The target is the RelE toxin of the RelE/RelB toxin-antitoxin system from Pseudomonadota.

Target sequence: MLTTITELPEYIKRADSLLTDFERRAVIDYLAEHPLAGDVMEGTGGIRKLRWGRGSKGKSGGVRVIYYYHDQRIPLYLLTMFGKGERANLSKADRNALSRLVSILVRTALEVNHG

Starting antibody Fv, numbered sequentially along each chain: VH: QVQLVQSGAEVKKPGASVKVSCKGSGYNIKWYAIHWVRQAPGQRLEWIGEIFAVYGSRKYNQKFKGRVTLTVDISASTAYMELSSLRSEDTAVYYCARDSDYASDRYDLEIWGQGTLVTVSS VL: DVVMTQSPLSLPVTPGEPASISCRSSQSLEDSGGNSFLNWYLQKPGQSPQLLIYGASNRESGVPDRFSGSGSGTDFTLKISRVEAEDVGVYYCMQEGEDSATFGQGTKVEIK

Backbone model:
């Protein structure tokens, strides 16, 4: 059974700005193989941050992919993305907002599976 | 465990081509860059180039551009380096080496093949 | 082209004494986040190179504590606090950039 990956609207917007179509597909393929690869972000209830290159290795490049993975019953949610030089990490307010969003997504997904 | 195993030694005449293979095991080659490095007898290590198979990205030391071709067969977990128009000064040990995982923030050659001696003589 | 210059090129040592190897690049090896793209390798006689230090100062797993790396920008140093017989070989610094990679000339460490 393959892990379903769902891109949320903010992730799509950021990915269109920061990655090529090929790089976007590569992120998806990588996380389908390695859903636990990202580090759990403190205080978020399981939201992960994956360090990801922009097609070639170098001094200037890379992004951070912010996502949530519970297990195979629920899609892996691609939440947002930011450039390496843009910021080192998400603010506490951003992390809290993402945690609330994830709670809604998980509840909704489990209710559909339960129904 | 992760290993890179290279093809055996080769003897070639000037003007010929050589293709060295580098078979990996214990990891998915798709997500790693493979570098090629050579060492002529008594000389320093010399970087030839890198290939990142999933992106089709190839970078070459300008010294070898036009004579070197890097390829990867992902399904066979094997990288290849082909060097054409061989000269006596191309006599060297040729190494493959695996860079860090694409999702890593380190850039280093952690795993090396055993080396392949290519001798170019008439 | 980034040029990497090592000093000294030959380093005879007495076992138990410290050793220090310098590496200088023609361009800064730091990114905007302060990461240094400078590695150190040891090639023991008859062997493939092996990674000692990555990112200027991080010791690879299994590398003894007597090896340490330091430096930033264009100037880097590898130190061996107490040289042992098994440390003989050629030490290379290497930069790994966006467009290319370059090794230094190598420093041959041998027992006096």
């Amino acid at each position: 059974m393959l892990t379903t990956i769902t891109e949320l609207p903010e992730y799509i917007k950021r990915a269109d700005s920061l990655l090529t179509d090929f790089e976007r597909r590569a992120v998806i393929d990588y996380l389908a193989e390695h859903p636990l690869a990202g580090d759990v972000m403190e205080g978020t209830g399981g939201i992960r941050k994956l360090r990801w290159g922009r097609g070639s290795k170098g001094k200037s490049g890379g992004v951070r992919v912010i996502y949530y993975y519970h297990d195979q019953r629920i899609p892996l949610y691609l939440l947002t993305m930011f450039g390496k030089g843009e910021r080192a990490n998400l603010s506490k307010a951003d992390r809290n907002a993402l945690s609330r969003l994830v709670s809604i997504l998980v509840r909704t997904a489990l209710e559909v599976n339960h129904g | 465990q992760v290993q890179l195993v290279q093809s055996g030694a080769e003897v070639k005449k000037p003007g010929a081509s050589v293709k060295v293979s580098c078979k990996g095991s214990g990891y998915n080659i798709k997500w790693y860059a493979i570098h090629w490095v050579r060492q002529a007898p008594g000389q320093r290590l010399e970087w030839i180039g890198e290939i990142f198979a999933v992106y089709g990205s190839r970078k070459y030391n300008q010294k070898f551009k036009g004579r070197v071709t890097l390829t990867v067969d992902i399904s066979a977990s094997t990288a290849y380096m082909e060097l054409s128009s061989l000269r006596s000064e191309d006599t060297a040990v040729y190494y493959c080496a695996r860079d860090s995982d694409y999702a890593s923030d380190r850039y280093d050659l952690e795993i090396w093949g055993q080396g392949t001696l290519v001798t170019v003589s008439s | 082209d980034v040029v990497m210059t090592q000093s000294p090129l030959s380093l005879p040592v007495t076992p138990g004494e410290p050793a220090s190897i310098s590496c200088r690049s023609s361009q800064s090896l730091e990114d905007s986040g302060g990461n240094s793209f400078l590695n150190w390798y040891l090639q023991k006689p008859g062997q493939s190179p092996q990674l000692l230090i990555y990112g200027a100062s991080n010791r690879e797993s299994g590398v003894p504590d007597r090896f340490s790396g330091s430096g930033s920008g264009t100037d880097f140093t590898l130190k061996i606090s107490r040289v042992e017989a098994e440390d003989v070989g050629v030490y290379y610094c290497m930069q790994e950039g966006e467009d290319s990679a370059t090794f230094g000339q190598g420093t041959k460490v041998e027992i006096k």

Every structure and effect described here comes from computational prediction, not measurement.

## Variant 1

Heavy-chain Trp31 to Leu, in CDR-H1, comes back with lower predicted affinity than the starting design, our initial parent. Leucine is hydrophobic but lacks the broad indole ring. Neither design docks convincingly, so contacts cannot explain the drop.

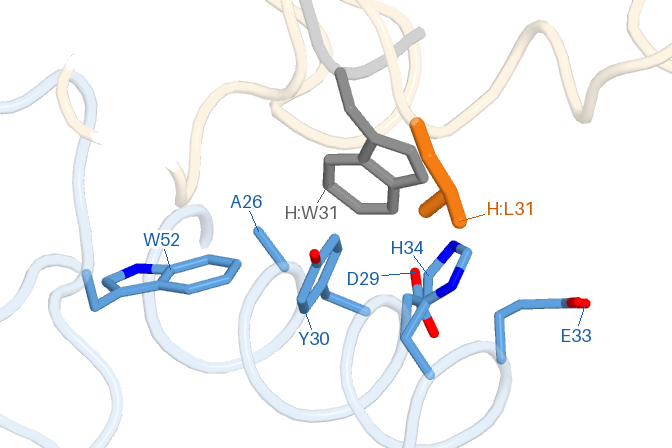
Heavy-chain Trp31 to Leu, with the old side chain gray, the new one orange and target residues, including Tyr30 and Trp52, blue. Only one of the repeated predictions is pictured each time, with dashes for its possible hydrogen bonds; only those that persist from model to model count as bonds in the text.

## Variant 2

Heavy-chain Trp31 to Phe plus Tyr107 to Asp is expected to weaken binding. This shrinks a CDR-H1 aromatic and replaces a CDR-H3 aromatic with an acid. The binding mode stays uncertain, and either mutation could be responsible.

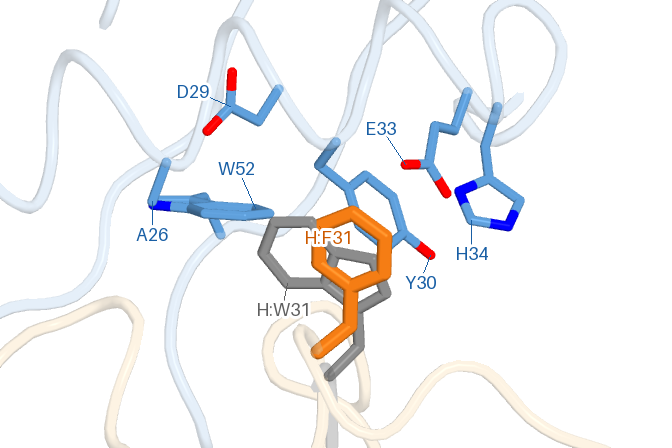
Heavy-chain Trp31 to Phe, with target Tyr30, Glu33 and Trp52.

## Variant 3

As far as predicted binding goes, heavy-chain Asp105 to Leu with Tyr107 to Leu is detrimental. Making CDR-H3 greasier in this way does not appear to help, though there is no dependable complex to show why.

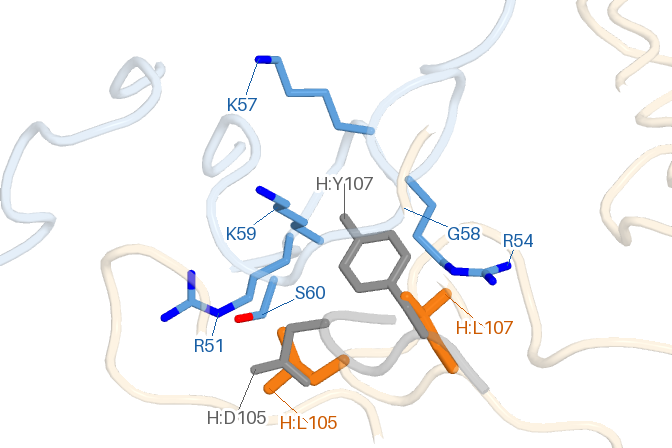
Heavy-chain Asp105 to Leu and Tyr107 to Leu, with target Arg51, Arg54 and Lys59.

## Variant 4

Think of heavy-chain Trp31 to Arg plus Tyr102 to Ala as a predicted downgrade. CDR-H1 and CDR-H3 each give up an aromatic ring, but the antibody's placement is too uncertain to assign contacts. The starting design remains the parent.

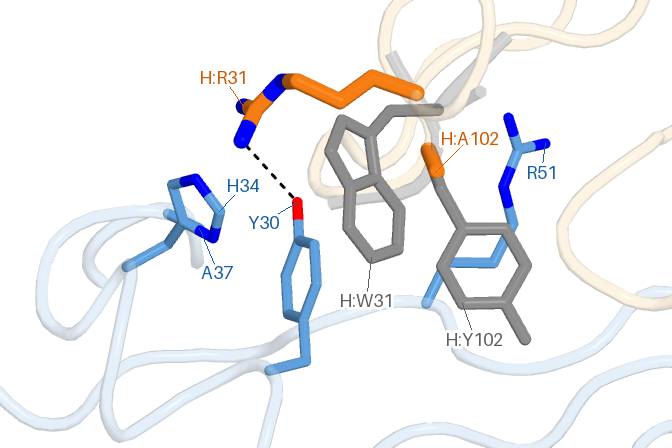
Heavy-chain Trp31 to Arg and Tyr102 to Ala, with the old binder overlaid on the new pose and target Tyr30, His34 and Arg51 shown.

## Variant 5

The heavy-chain Lys30 to Arg variant looks like a far better binder than the parent in the model. The complex is now well defined, with this CDR-H1 arginine forming salt bridges to Asp29 and Glu33 on a target helix.

Since the charge is unchanged, the likely advantage is geometry: arginine's longer reach and flat guanidinium group suit pairing with carboxylates. This variant becomes the parent.

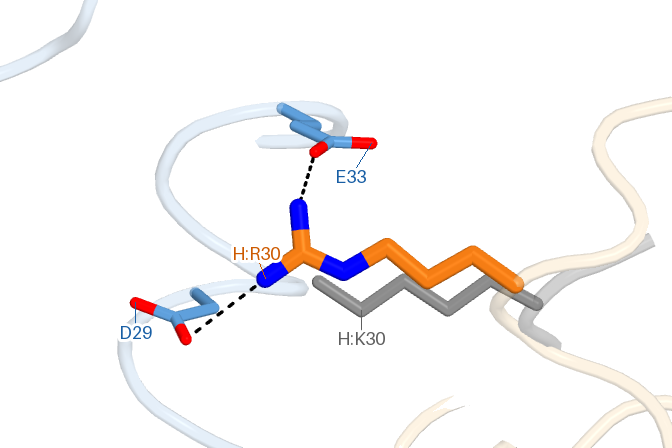
Heavy-chain Lys30 to Arg, with target Asp29 and Glu33.

## Variant 6

Once heavy-chain Asn28 to Lys and light-chain Gly33 to Thr are made, the predicted interaction is greatly strengthened. In CDR-H1, Asn28 only grazes target Glu33, whereas lysine forms a salt bridge with it. In CDR-L1, threonine packs against target Lys84, where glycine has no consistent contact.

Hydrogen bonds also appear from heavy-chain Lys59 to the target Lys57 backbone, and between the heavy-chain Asp101 and Arg106 backbones and target Arg54. Both charge pairing and added packing could contribute, and both mutations carry forward.

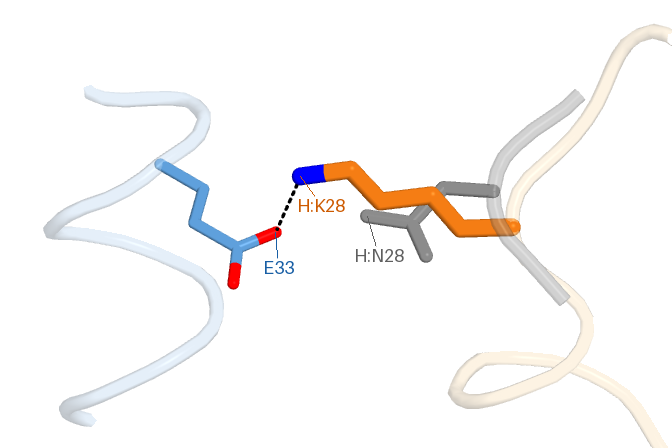
Heavy-chain Asn28 to Lys, with target Glu33.

## Variant 7

Heavy-chain Ser100 to Asn with Tyr107 to Glu, both in CDR-H3, sends predicted affinity sharply down. The parent's Tyr107 lies against target Arg54 and Lys59 and hydrogen bonds to target Lys84 and the Gly53 backbone. Glutamate keeps only Arg54 as a partner, albeit with a salt bridge.

Heavy-chain position 100 also loses its backbone hydrogen bond to that arginine. The new charge pair apparently cannot cover the combined losses.

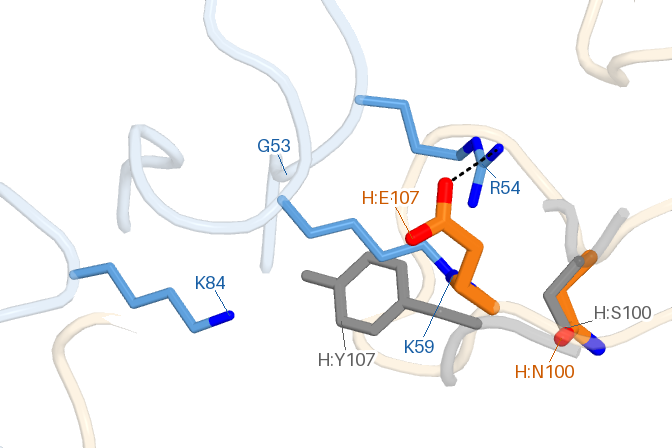
Heavy-chain Ser100 to Asn and Tyr107 to Glu, with target Gly53, Arg54, Lys59 and Lys84.

## Variant 8

Heavy-chain Arg30 to His plus Phe52 to Ile is expected to reduce binding. Histidine, shorter and mostly neutral, loses the salt bridge to target Asp29 and only brushes Glu33. In CDR-H2, isoleucine scarcely reaches target Arg54, which the phenyl ring rests against. Lost reach at either site could explain the result.

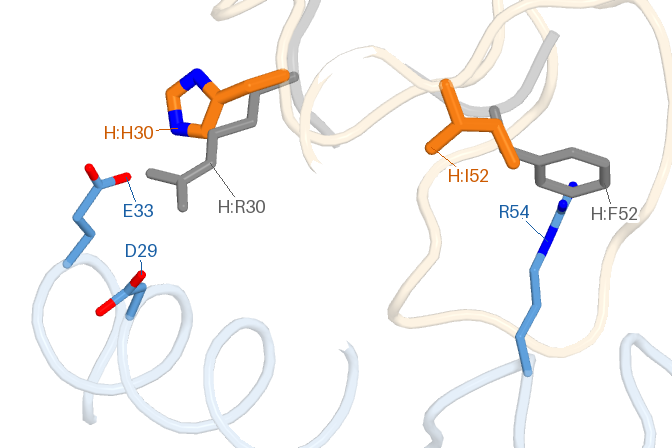
Heavy-chain Arg30 to His and Phe52 to Ile, with target Asp29, Glu33 and Arg54.

## Variant 9

For predicted binding, heavy-chain Tyr55 to Phe with light-chain Gly97 to Arg is highly detrimental. Tyr55, in CDR-H2, packs against target Phe22, Glu23, Gly55 and Ser56 and hydrogen bonds to target Trp52 and the Arg54 backbone. Lacking the hydroxyl, phenylalanine loses those bonds and sits against target Phe22 and Ala26.

In CDR-L3, arginine trades glycine's backbone hydrogen bond to target Lys59 for a bond to Ser60. The tyrosine hydroxyl may position its ring, but this pair does not isolate that effect.

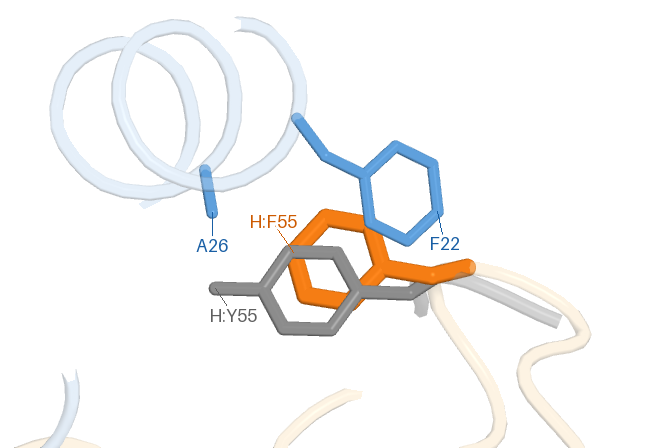
Heavy-chain Tyr55 to Phe, with the old binder overlaid on the new pose and target Phe22 and Ala26 shown.

## Variant 10

Consider heavy-chain Lys28 to Asn plus light-chain Glu96 to Thr a major downgrade in modelled binding. The reversion to asparagine reduces the salt bridge with target Glu33 to a hydrogen bond. In CDR-L3, threonine keeps the backbone bond to target Lys59 but loses the salt bridge. Poorer charge matching is a plausible cause, although heavy-chain Tyr55 and Lys59 lose hydrogen bonds too.

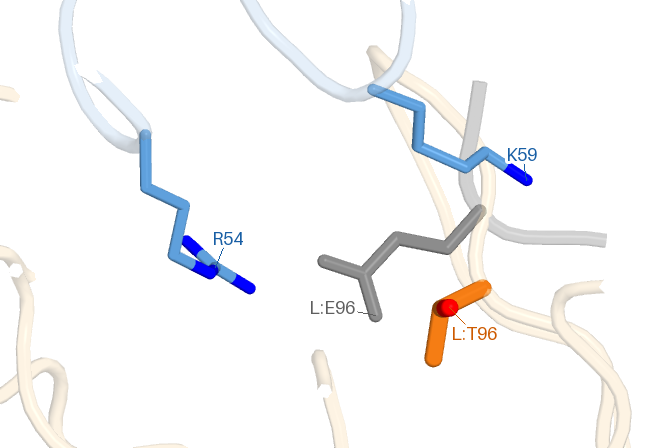
Light-chain Glu96 to Thr, with target Arg54 and Lys59.

## Variant 11

With heavy-chain Tyr55 to Val and Asp99 to Gln, the model shows a much poorer binder than the parent. Valine lacks tyrosine's ring and hydroxyl, and glutamine removes the CDR-H3 charge that pairs with target Arg54. The variant has no reliable docking, so these are only likely causes, read from the parent's contacts.

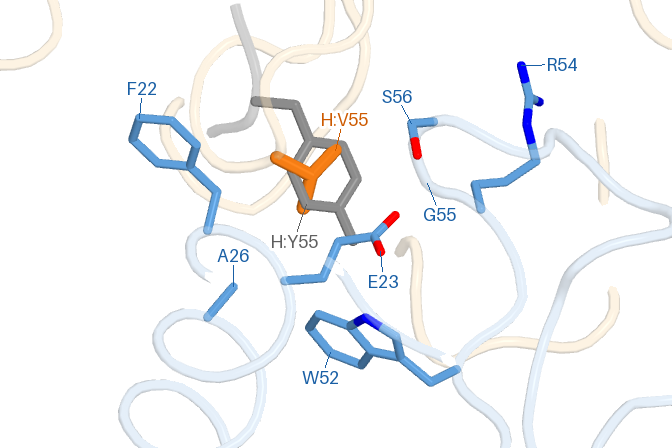
Heavy-chain Tyr55 to Val, with target Phe22, Glu23, Trp52 and Arg54.

## Variant 12

Once heavy-chain Tyr107 to Glu is made on its own, the predicted interaction is severely undermined, and the binding mode becomes uncertain. This mutation therefore does harm even without its partner from variant 7.

An acid seems a natural match for target Arg54, Lys59 and Lys84. However, those side chains also have long hydrocarbon stems, and tyrosine probably suits them by offering both a packing surface and a polar tip.

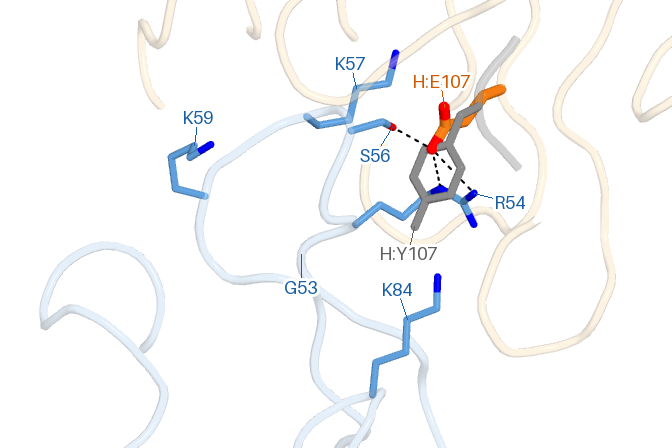
Heavy-chain Tyr107 to Glu, with target Gly53, Arg54, Lys59 and Lys84.

## Variant 13

Heavy-chain Tyr107 to Ser with light-chain Gly97 to Asp comes back with far lower predicted affinity. Serine retains a hydroxyl but only skims target Arg54, presumably being too short to stand in for tyrosine. Aspartate loses glycine's backbone bond to target Lys59 and finds no steady partner, so it may share the blame.

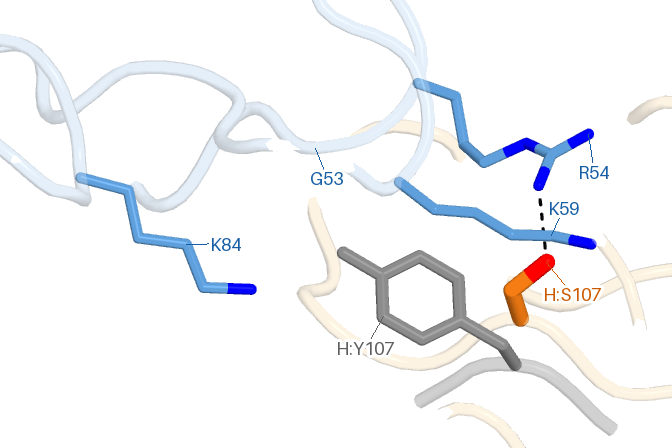
Heavy-chain Tyr107 to Ser, with target Gly53, Arg54, Lys59 and Lys84.

## Variant 14

Heavy-chain Trp31 to Tyr plus Ser100 to Ala is expected to weaken binding. Tryptophan spreads across target Ala26, Asp29, Tyr30, Glu33 and Trp52. Tyrosine keeps the hydrogen bond to target Glu33 but packs only against Tyr30, suggesting that ring size matters. With alanine, the backbone hydrogen bond to target Arg54 also goes, perhaps through a small loop shift.

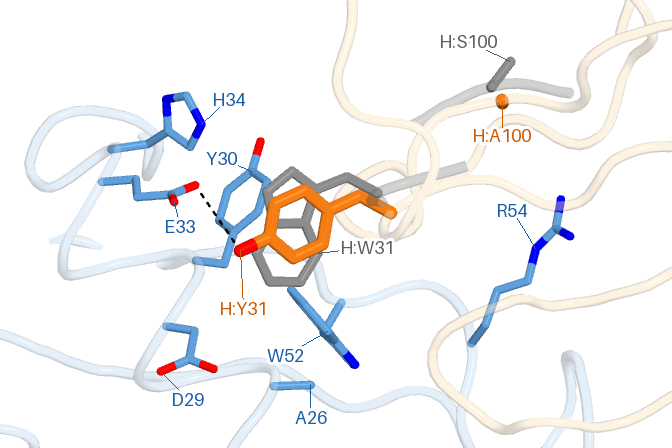
Heavy-chain Trp31 to Tyr and Ser100 to Ala, with target Tyr30, Glu33, Trp52 and Arg54.

## Variant 15

As for computed binding, heavy-chain Tyr102 to Pro with light-chain Glu96 to Asn is roughly neutral. Proline gives up packing against target Arg54 but retains the contact with Trp52 and the main-chain hydrogen bond to Gly53. Asparagine keeps the backbone bond to target Lys59 and replaces the salt bridge with a hydrogen bond.

Heavy-chain Trp31 and Tyr55 also lose some contacts, so the tolerance is only partly explained. Still, the light-chain Glu96 charge looks dispensable in this setting. The parent stays unchanged.

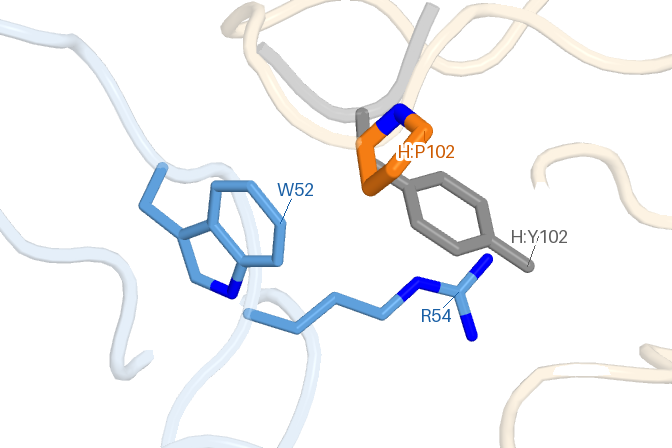
Heavy-chain Tyr102 to Pro, with target Trp52 and Arg54.

## Variant 16

Think of heavy-chain Phe52 to Tyr plus light-chain Phe37 to Leu as a predicted upgrade. Tyrosine stays against target Arg54 and also reaches Gly58, while the CDR-L1 leucine largely gives up phenylalanine's contact with target Lys59.

Heavy-chain Asp99 gains packing against target Arg54, but heavy-chain Asp101 and light-chain Glu96 lose backbone hydrogen bonds. Wider coverage of the target loop may outweigh the losses, though neither mutation is tested alone. Both join the parent.

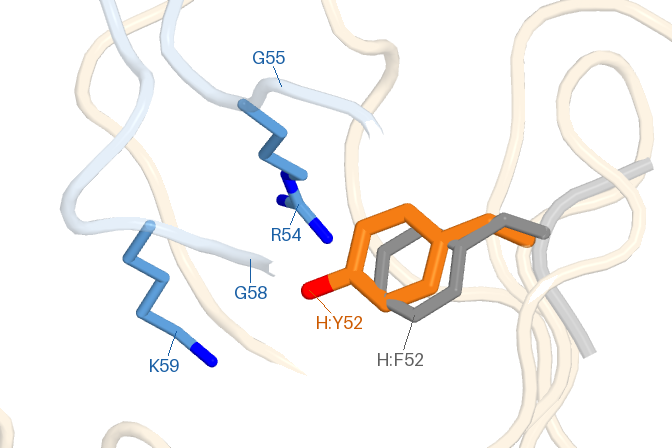
Heavy-chain Phe52 to Tyr, with target Arg54, Gly55, Gly58 and Lys59.

## Variant 17

The heavy-chain Tyr52 to Trp variant is modelled as a worse binder than the parent. Tryptophan still meets target Arg54 but loses Gly58. Light-chain Glu96 gains a salt bridge to target Arg54, yet hydrogen bonds from heavy-chain Lys59 and Arg106 and light-chain Glu98 disappear. The bulkier ring may fit this loop less well, and tyrosine stays.

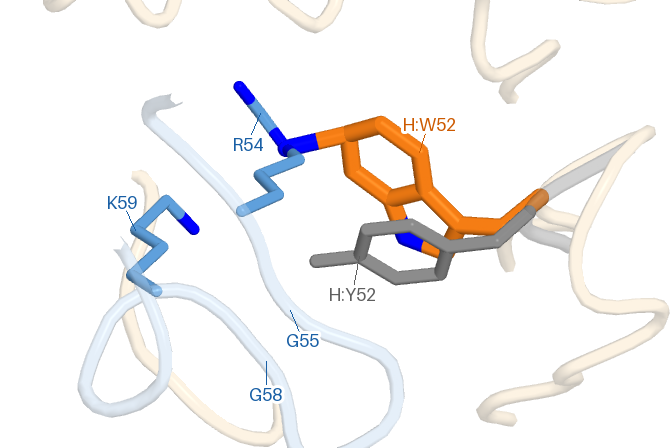
Heavy-chain Tyr52 to Trp, with target Arg54, Gly55, Gly58 and Lys59.

## What the predictions favor

The overall best is variant 16, predicted to bind far better than the start and with a confidently modelled interface. It carries heavy-chain Asn28 to Lys, Lys30 to Arg and Phe52 to Tyr, plus light-chain Gly33 to Thr and Phe37 to Leu.

Final sequence: VH: QVQLVQSGAEVKKPGASVKVSCKGSGYKIRWYAIHWVRQAPGQRLEWIGEIYAVYGSRKYNQKFKGRVTLTVDISASTAYMELSSLRSEDTAVYYCARDSDYASDRYDLEIWGQGTLVTVSS VL: DVVMTQSPLSLPVTPGEPASISCRSSQSLEDSTGNSLLNWYLQKPGQSPQLLIYGASNRESGVPDRFSGSGSGTDFTLKISRVEAEDVGVYYCMQEGEDSATFGQGTKVEIK

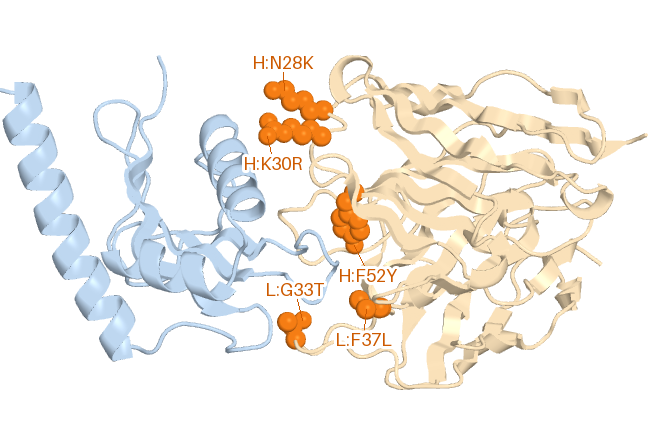
The final complex, with the target pale blue, the binder pale orange and side chains that differ from the start as orange spheres.

At the target helix bearing Asp29 and Glu33, the predictions favor long, positive side chains beside a broad aromatic: heavy-chain Lys28, Arg30 and Trp31. Arg30 and Trp31 are supported by single mutations, Lys28 only by paired ones.

Around the target loop from Gly53 to Ser60, they favor tyrosines at heavy-chain positions 52, 55 and 107, with the clearest evidence for Tyr107. Heavy-chain Ser100 and light-chain Gly97 supply backbone hydrogen bonds, and light-chain Thr33 adds packing on nearby target Lys84. Acids complement this basic surface: heavy-chain Asp99 pairs with target Arg54, heavy-chain Asp105 with target Arg51 and Arg64, and light-chain Asp31 and Glu96 with target Lys84 and Lys59, respectively. Their individual importance is not established.

On the heavy chain, the predictions argue against shrinking Trp31, enlarging Tyr52 to tryptophan and, less certainly, stripping Tyr55 of its hydroxyl or ring. Above all, they disfavor trading Tyr107 for an acid just because the neighboring target residues are positive.